Substitutions in a minibinder for a STAS/SEC14 domain-containing protein

The target is a STAS/SEC14 domain-containing protein from Microscillaceae.

Target sequence: MKNVLKDTQFNTYYFYEEAGLFLFDYKPSTETMSQAEYQTFIEELKDLTLEKKPRFIVDYSVHRMYIVDPEMQEWTVQQLAPAWIGFGLQKYCQILAKDLVSNLSGQQTVQEAHKIPNMFETKFFESMDHALGWFGISVDVDI

Starting binder sequence: DEDAIEFARFMAFFKKKLEYLMEKLEEALKDGDDEKVEHILEKIVRLFKVFLKQYDAFIEKRKKKQ

Co-folded model of the target and the binder:
Amino acid sequence: MKNVLKDTQFNTYYFYEEAGLFLFDYKPSTETMSQAEYQTFIEELKDLTLEKKPRFIVDYSVHRMYIVDPEMQEWTVQQLAPAWIGFGLQKYCQILAKDLVSNLSGQQTVQEAHKIPNMFETKFFESMDHALGWFGISVDVDI
Amino acid sequence: DEDAIEFARFMAFFKKKLEYLMEKLEEALKDGDDEKVEHILEKIVRLFKVFLKQYDAFIEKRKKKQ
């Protein structure tokens, strides 16, 4: 319809082809998300980004309620970072979660990625406008 | 000590989240909702693991400043 690739109980995935922007969100329903469901989401995210090979990724975490423990932080990085490095991702950012503990767990996850050589650039923002400015693109996102 | 004040603020957030989860756990136990009880306990475990990782980072940061 608009730029929605897929819409699930926990996440919506968007791709803006002209800009090369891949955007995924978390829904408030992530309050009830299990570890198995989190892993399914990460595997799905990996598959979709491998298909689209975006230039830019936005992790829209504002409504995320899931707390990512250190084991899952490391696992998440090992699933996603090699794939994203492999297709030449330029920039990733996370729009910060409002839930303070979920937010911390998300920041810890990105920090785990710093252990991998040849990483793409990563930043955190409070708003989409700042993220789009950092990418240097003009896109009317549906969030 | 900026590091200690920052960590104390984090501990306040941790305490508030734990109190909330404990309240929800008590409600689930009263309701006899075993699935919800298991979910909340798992969330509490994740909360503690995130806290411990942050504590380790705080301790390491203080060692480097000595």

All structures and binding outcomes here are computed predictions, and none has been measured.

Problem: What does Q54R, in the binder's second helix, do to the starting design?

Solution: It is predicted to impair binding severely. Binder Q54 rests against target L104 and hydrogen-bonds to target Q108, whereas the arginine variant cannot be placed reliably on the target. A longer, charged side chain may not fit where the neutral amide does. The starting sequence remains the working design.

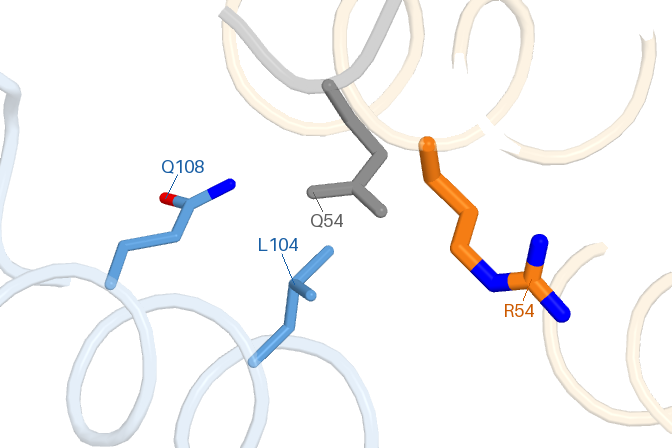
Q54R beside target L104 and Q108, with the old side chain gray, the new one orange and target residues blue. The close-ups each come from a single predicted structure, whose polar contacts are dashed; the text follows the consensus of the predictions, so the two can differ.

Problem: How does K53L, in the same helix, fare?

Solution: The predicted effect is negative. Leucine keeps the lysine's packing against target P70 and Q108, but loses the hydrogen bond to target Q73 and the salt bridge to target E112. The charged tip probably supplies something that hydrocarbon alone cannot, and K53 stays.

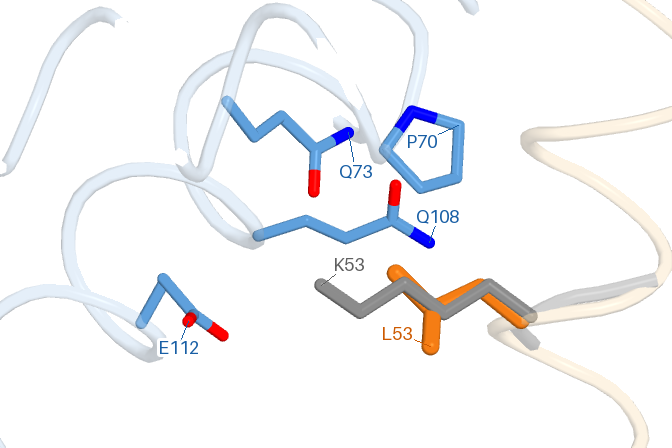
K53L with target P70, Q73, Q108 and E112.

Problem: What happens with K53T at that binder position?

Solution: This substitution is predicted to be very harmful. Threonine touches only target Q108, apparently too short to reach the lysine's other partners. A new salt bridge between binder K49 and target D69 does not make up the loss, and the design is dropped.

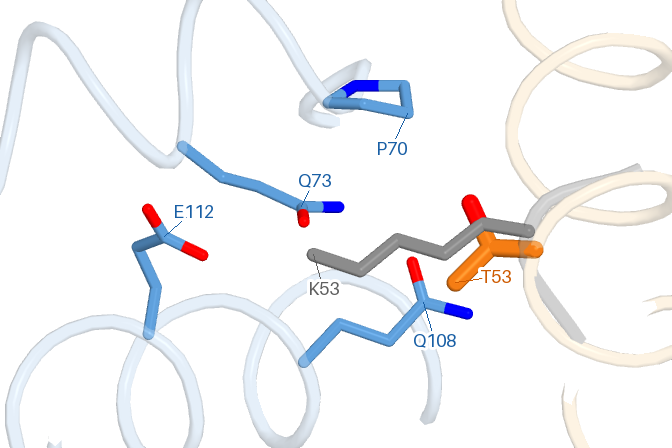
K53T among target P70, Q73, Q108 and E112.

Problem: What follows from V50Y, a turn earlier in the binder's second helix?

Solution: The predicted effect is strongly negative. Valine lies against target L104, and its backbone hydrogen-bonds to target Q108. With tyrosine no dependable bound arrangement emerges, perhaps because the site has no room for a ring. V50 is kept.

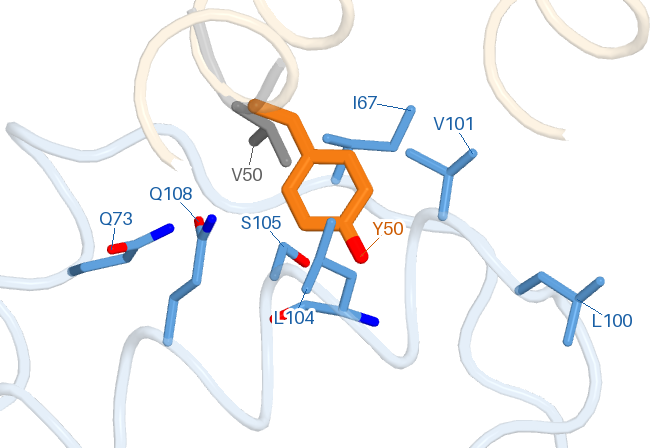
V50Y laid onto the earlier design's pose, near target residues including L104, S105 and Q108.

Problem: How does the binder respond to V50I?

Solution: It is predicted to impair binding greatly. Isoleucine touches target L104 and S105, but the backbone hydrogen bond to target Q108 disappears. Binder R46 also loses its hydrogen bond to the backbone of target I67, while binder K49 gains a salt bridge to target D69. Even one extra carbon may shift how the helix sits, and valine stays.

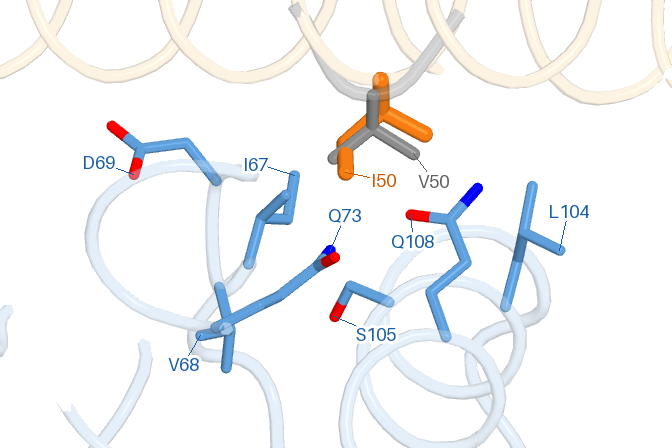
V50I with target residues including I67, D69, L104, S105 and Q108.

Problem: What does L47V, in the binder's second helix, bring?

Solution: It is predicted to improve binding. Valine meets target V101 just as leucine does, and binder R46 loses its hydrogen bond to the backbone of target I67, so the contacts do not explain the gain. A smaller hydrophobic group may simply fit more easily. L47V enters the working design.

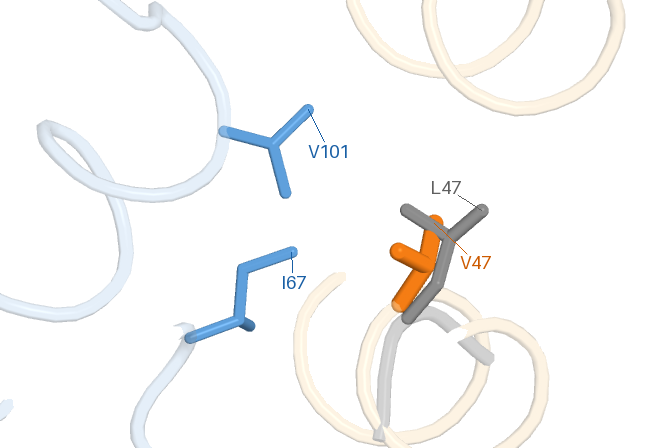
L47V beside target I67 and V101.

Problem: With V47 in place, what is the effect of K53M on the binder?

Solution: The substitution is predicted to be harmful. Methionine is long and flexible like lysine and still lies along target P70 and Q108, but the polar links to target Q73 and E112 are gone. Reach alone seems insufficient, and the lysine is retained.

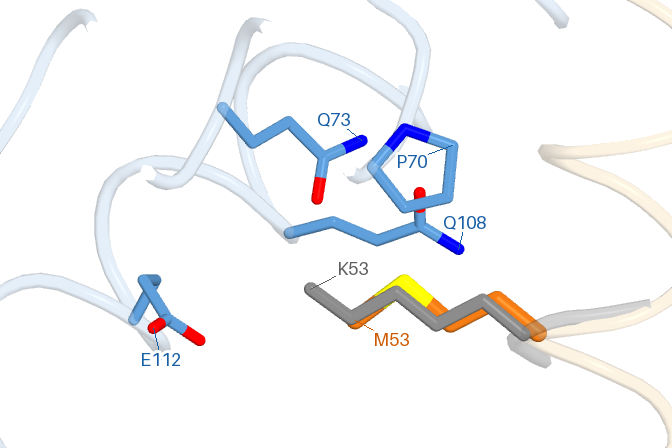
K53M with target P70, Q73, Q108 and E112.

Problem: How does K43R, in the binder's second helix, compare with the working design?

Solution: The predicted effect is neutral. Arginine preserves the salt bridge to target E31 and packs against that residue, but the hydrogen bonds from binder positions 43 and 39 to its backbone are lost. Meanwhile, binder Y20 gains a hydrogen bond to target E31, and binder R46 regains its bond to the backbone of target I67. These changes may cancel out, and K43 stays.

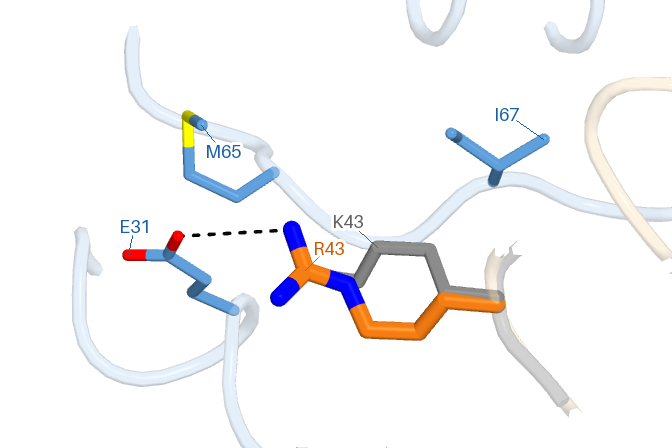
K43R near target E31, M65 and I67.

Problem: What comes of Y20F, in the binder's first helix?

Solution: It is predicted to be harmless, with no gain. Tyrosine only grazes target E31, and phenylalanine makes no lasting contact with the target. The hydroxyl appears to contribute little, and the working design is unchanged.

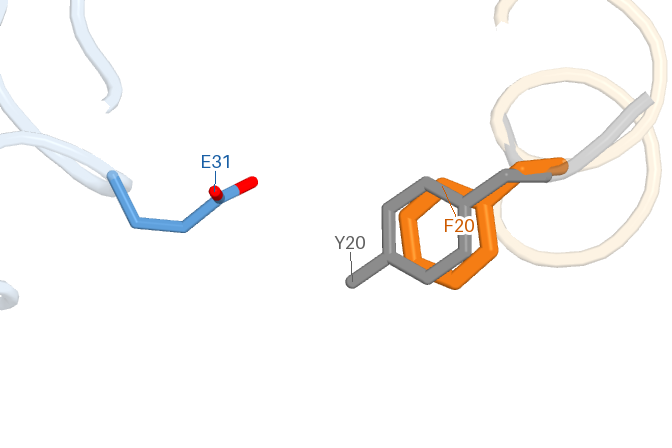
Y20F beside target E31.

Problem: What does K53V do in the binder's second helix?

Solution: It is predicted to impair binding. Valine touches target P70 and Q108 but cannot bond with target Q73 or E112, which again points to the value of lysine's amino group. Binder V50 also loses a contact with target S105 that it has in the working design. The substitution is set aside.

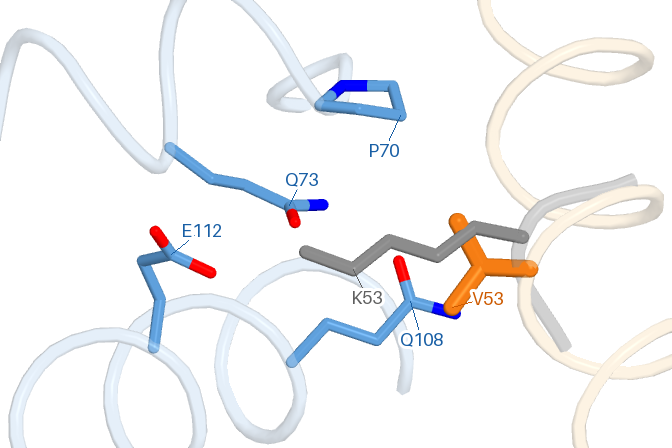
K53V among target P70, Q73, Q108 and E112.

Problem: How does a design with K49R, in the same helix, fare?

Solution: Predicted binding is about the same. Both side chains lie against target D69 and P70, and arginine adds a salt bridge to D69. Pairing charges means giving up some of their interaction with water, which may be why the bridge brings no clear benefit. K49 remains.

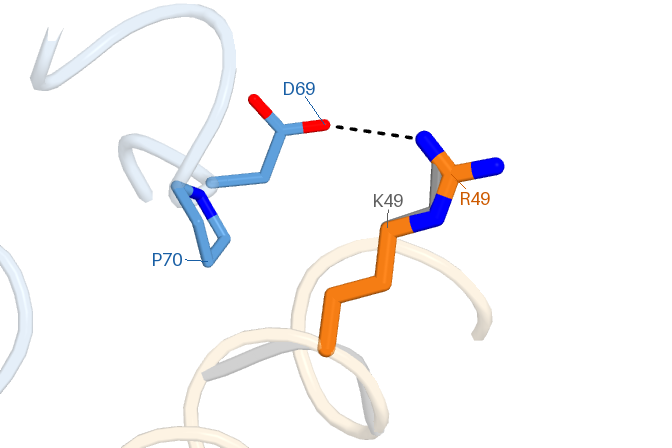
K49R with target D69 and P70.

Problem: What is the result of V50Q in the binder?

Solution: It is predicted to be very harmful. In the working design, valine sits against target L104 and S105 with its backbone bonded to target Q108, while the glutamine variant has no trustworthy placement. Glutamine, isoleucine and tyrosine differ in polarity but are all larger than valine, suggesting that space is the constraint. V50 is retained.

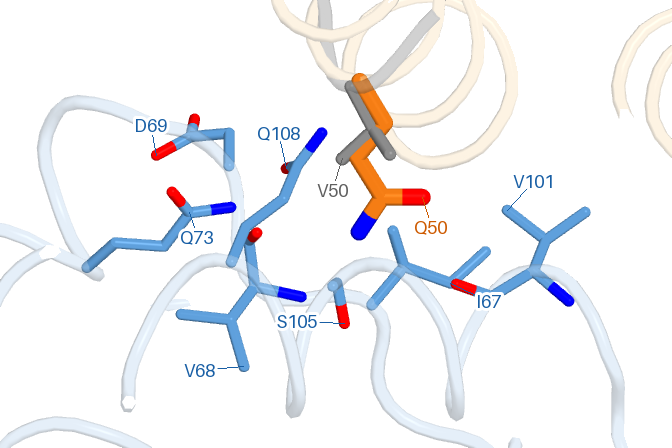
V50Q laid onto the earlier design's pose, near target residues including V101, S105 and Q108.

Problem: What does F13Y, in the binder's first helix, change?

Solution: The predicted effect is neutral. Either aromatic ring rests on target L100, and the added hydroxyl finds no partner on the target. The working design keeps F13.

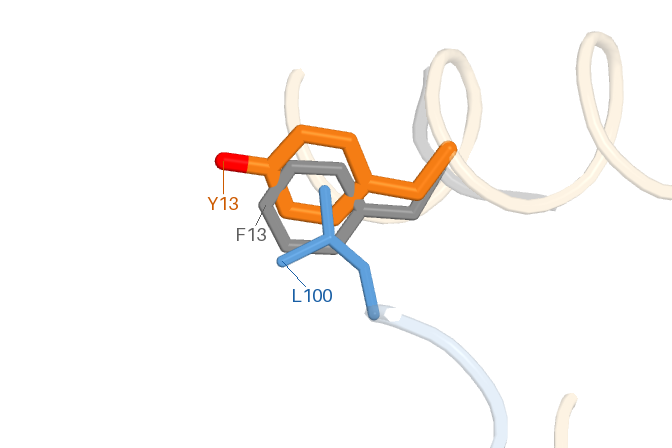
F13Y beside target L100.

Problem: How does F10E, a turn earlier in that helix, fare?

Solution: It is predicted to be helpful. Although binder F10 touches target L104 in the starting design, it has no consistent target contact in the working design. Glutamate does lie against L104, while binder V50 and Q54 lose their contacts with it. No salt bridge to the target appears, so the contacts do not clearly explain the gain, though a polar residue may suit a partly exposed position. F10E joins L47V in the working design.

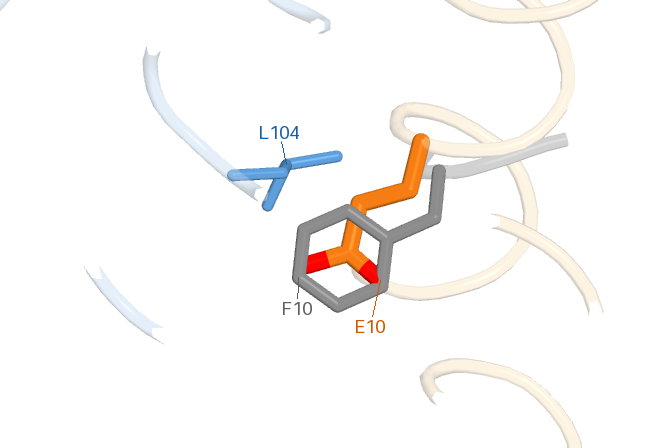
F10E beside target L104.

Problem: What happens with F13I in the binder's first helix?

Solution: The predicted effect is strongly negative. Phenylalanine leans on target L100, but with isoleucine the binder's position on the target becomes uncertain. Since tyrosine is tolerated, a flat ring probably matters more here than hydrophobicity alone. F13 stays.

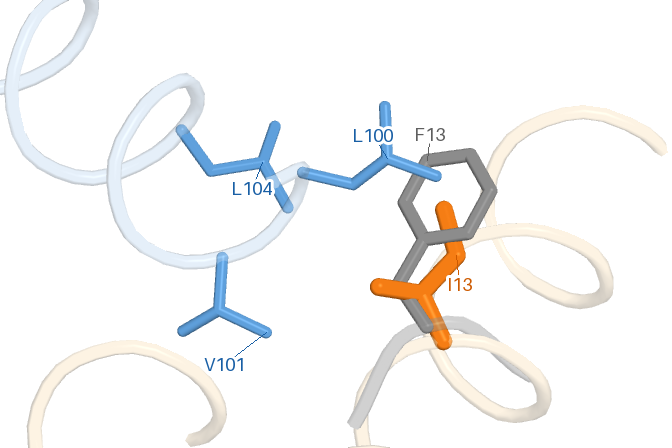
F13I laid onto the earlier design's pose, with target L100, V101 and L104.

Problem: What does R62M, near the end of the binder's second helix, do?

Solution: It is predicted to leave binding essentially unchanged. Neither arginine nor methionine stays in touch with the target, which likely explains why removing the charge matters little. The substitution is not carried forward.

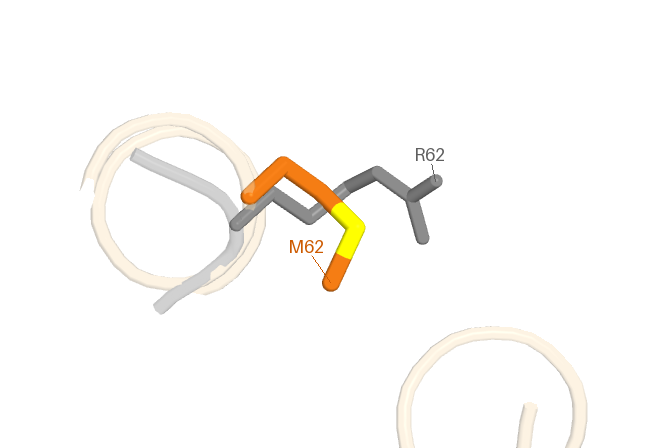
R62M, with no target residue close enough to be drawn.

The best design overall carries L47V and F10E. Its predicted binding is far better than that of the starting design, and its interface is modelled with confidence.

Final binder sequence: DEDAIEFAREMAFFKKKLEYLMEKLEEALKDGDDEKVEHILEKIVRVFKVFLKQYDAFIEKRKKKQ

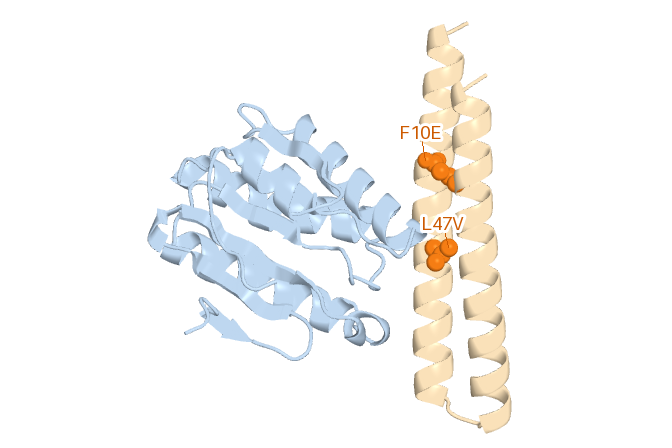
The whole final complex, with the target pale blue, the binder pale orange and the side chains that differ from the start as orange spheres.

The predictions favor a binder that meets the target's hydrophobic L100, V101 and L104 with side chains of matching shape. On the binder's first helix, that means an aromatic ring at position 13 against target L100, and glutamate in preference to phenylalanine at position 10 beside target L104. On the second helix, it means compact valines at position 47, against target V101, and at position 50, against target S105. Binder F14 also covers target V101 and L104, and binder K17 touches V101 while pairing with target D99, though neither is tested by substitution.

Around this patch, the predictions favor polar partners: lysine at binder position 53 to reach target Q73 and E112, glutamine at 54 to hydrogen-bond to target Q108, and either lysine or arginine at 43 and 49, facing target E31 and D69. Binder H39 meets target E31 and T32, and binder R46 lies across target Y66, I67 and D69, with no alternatives tried at either position. The binder changes predicted to be worth avoiding are a larger side chain at 50, an uncharged one at 53, arginine at 54 and isoleucine in place of the ring at 13.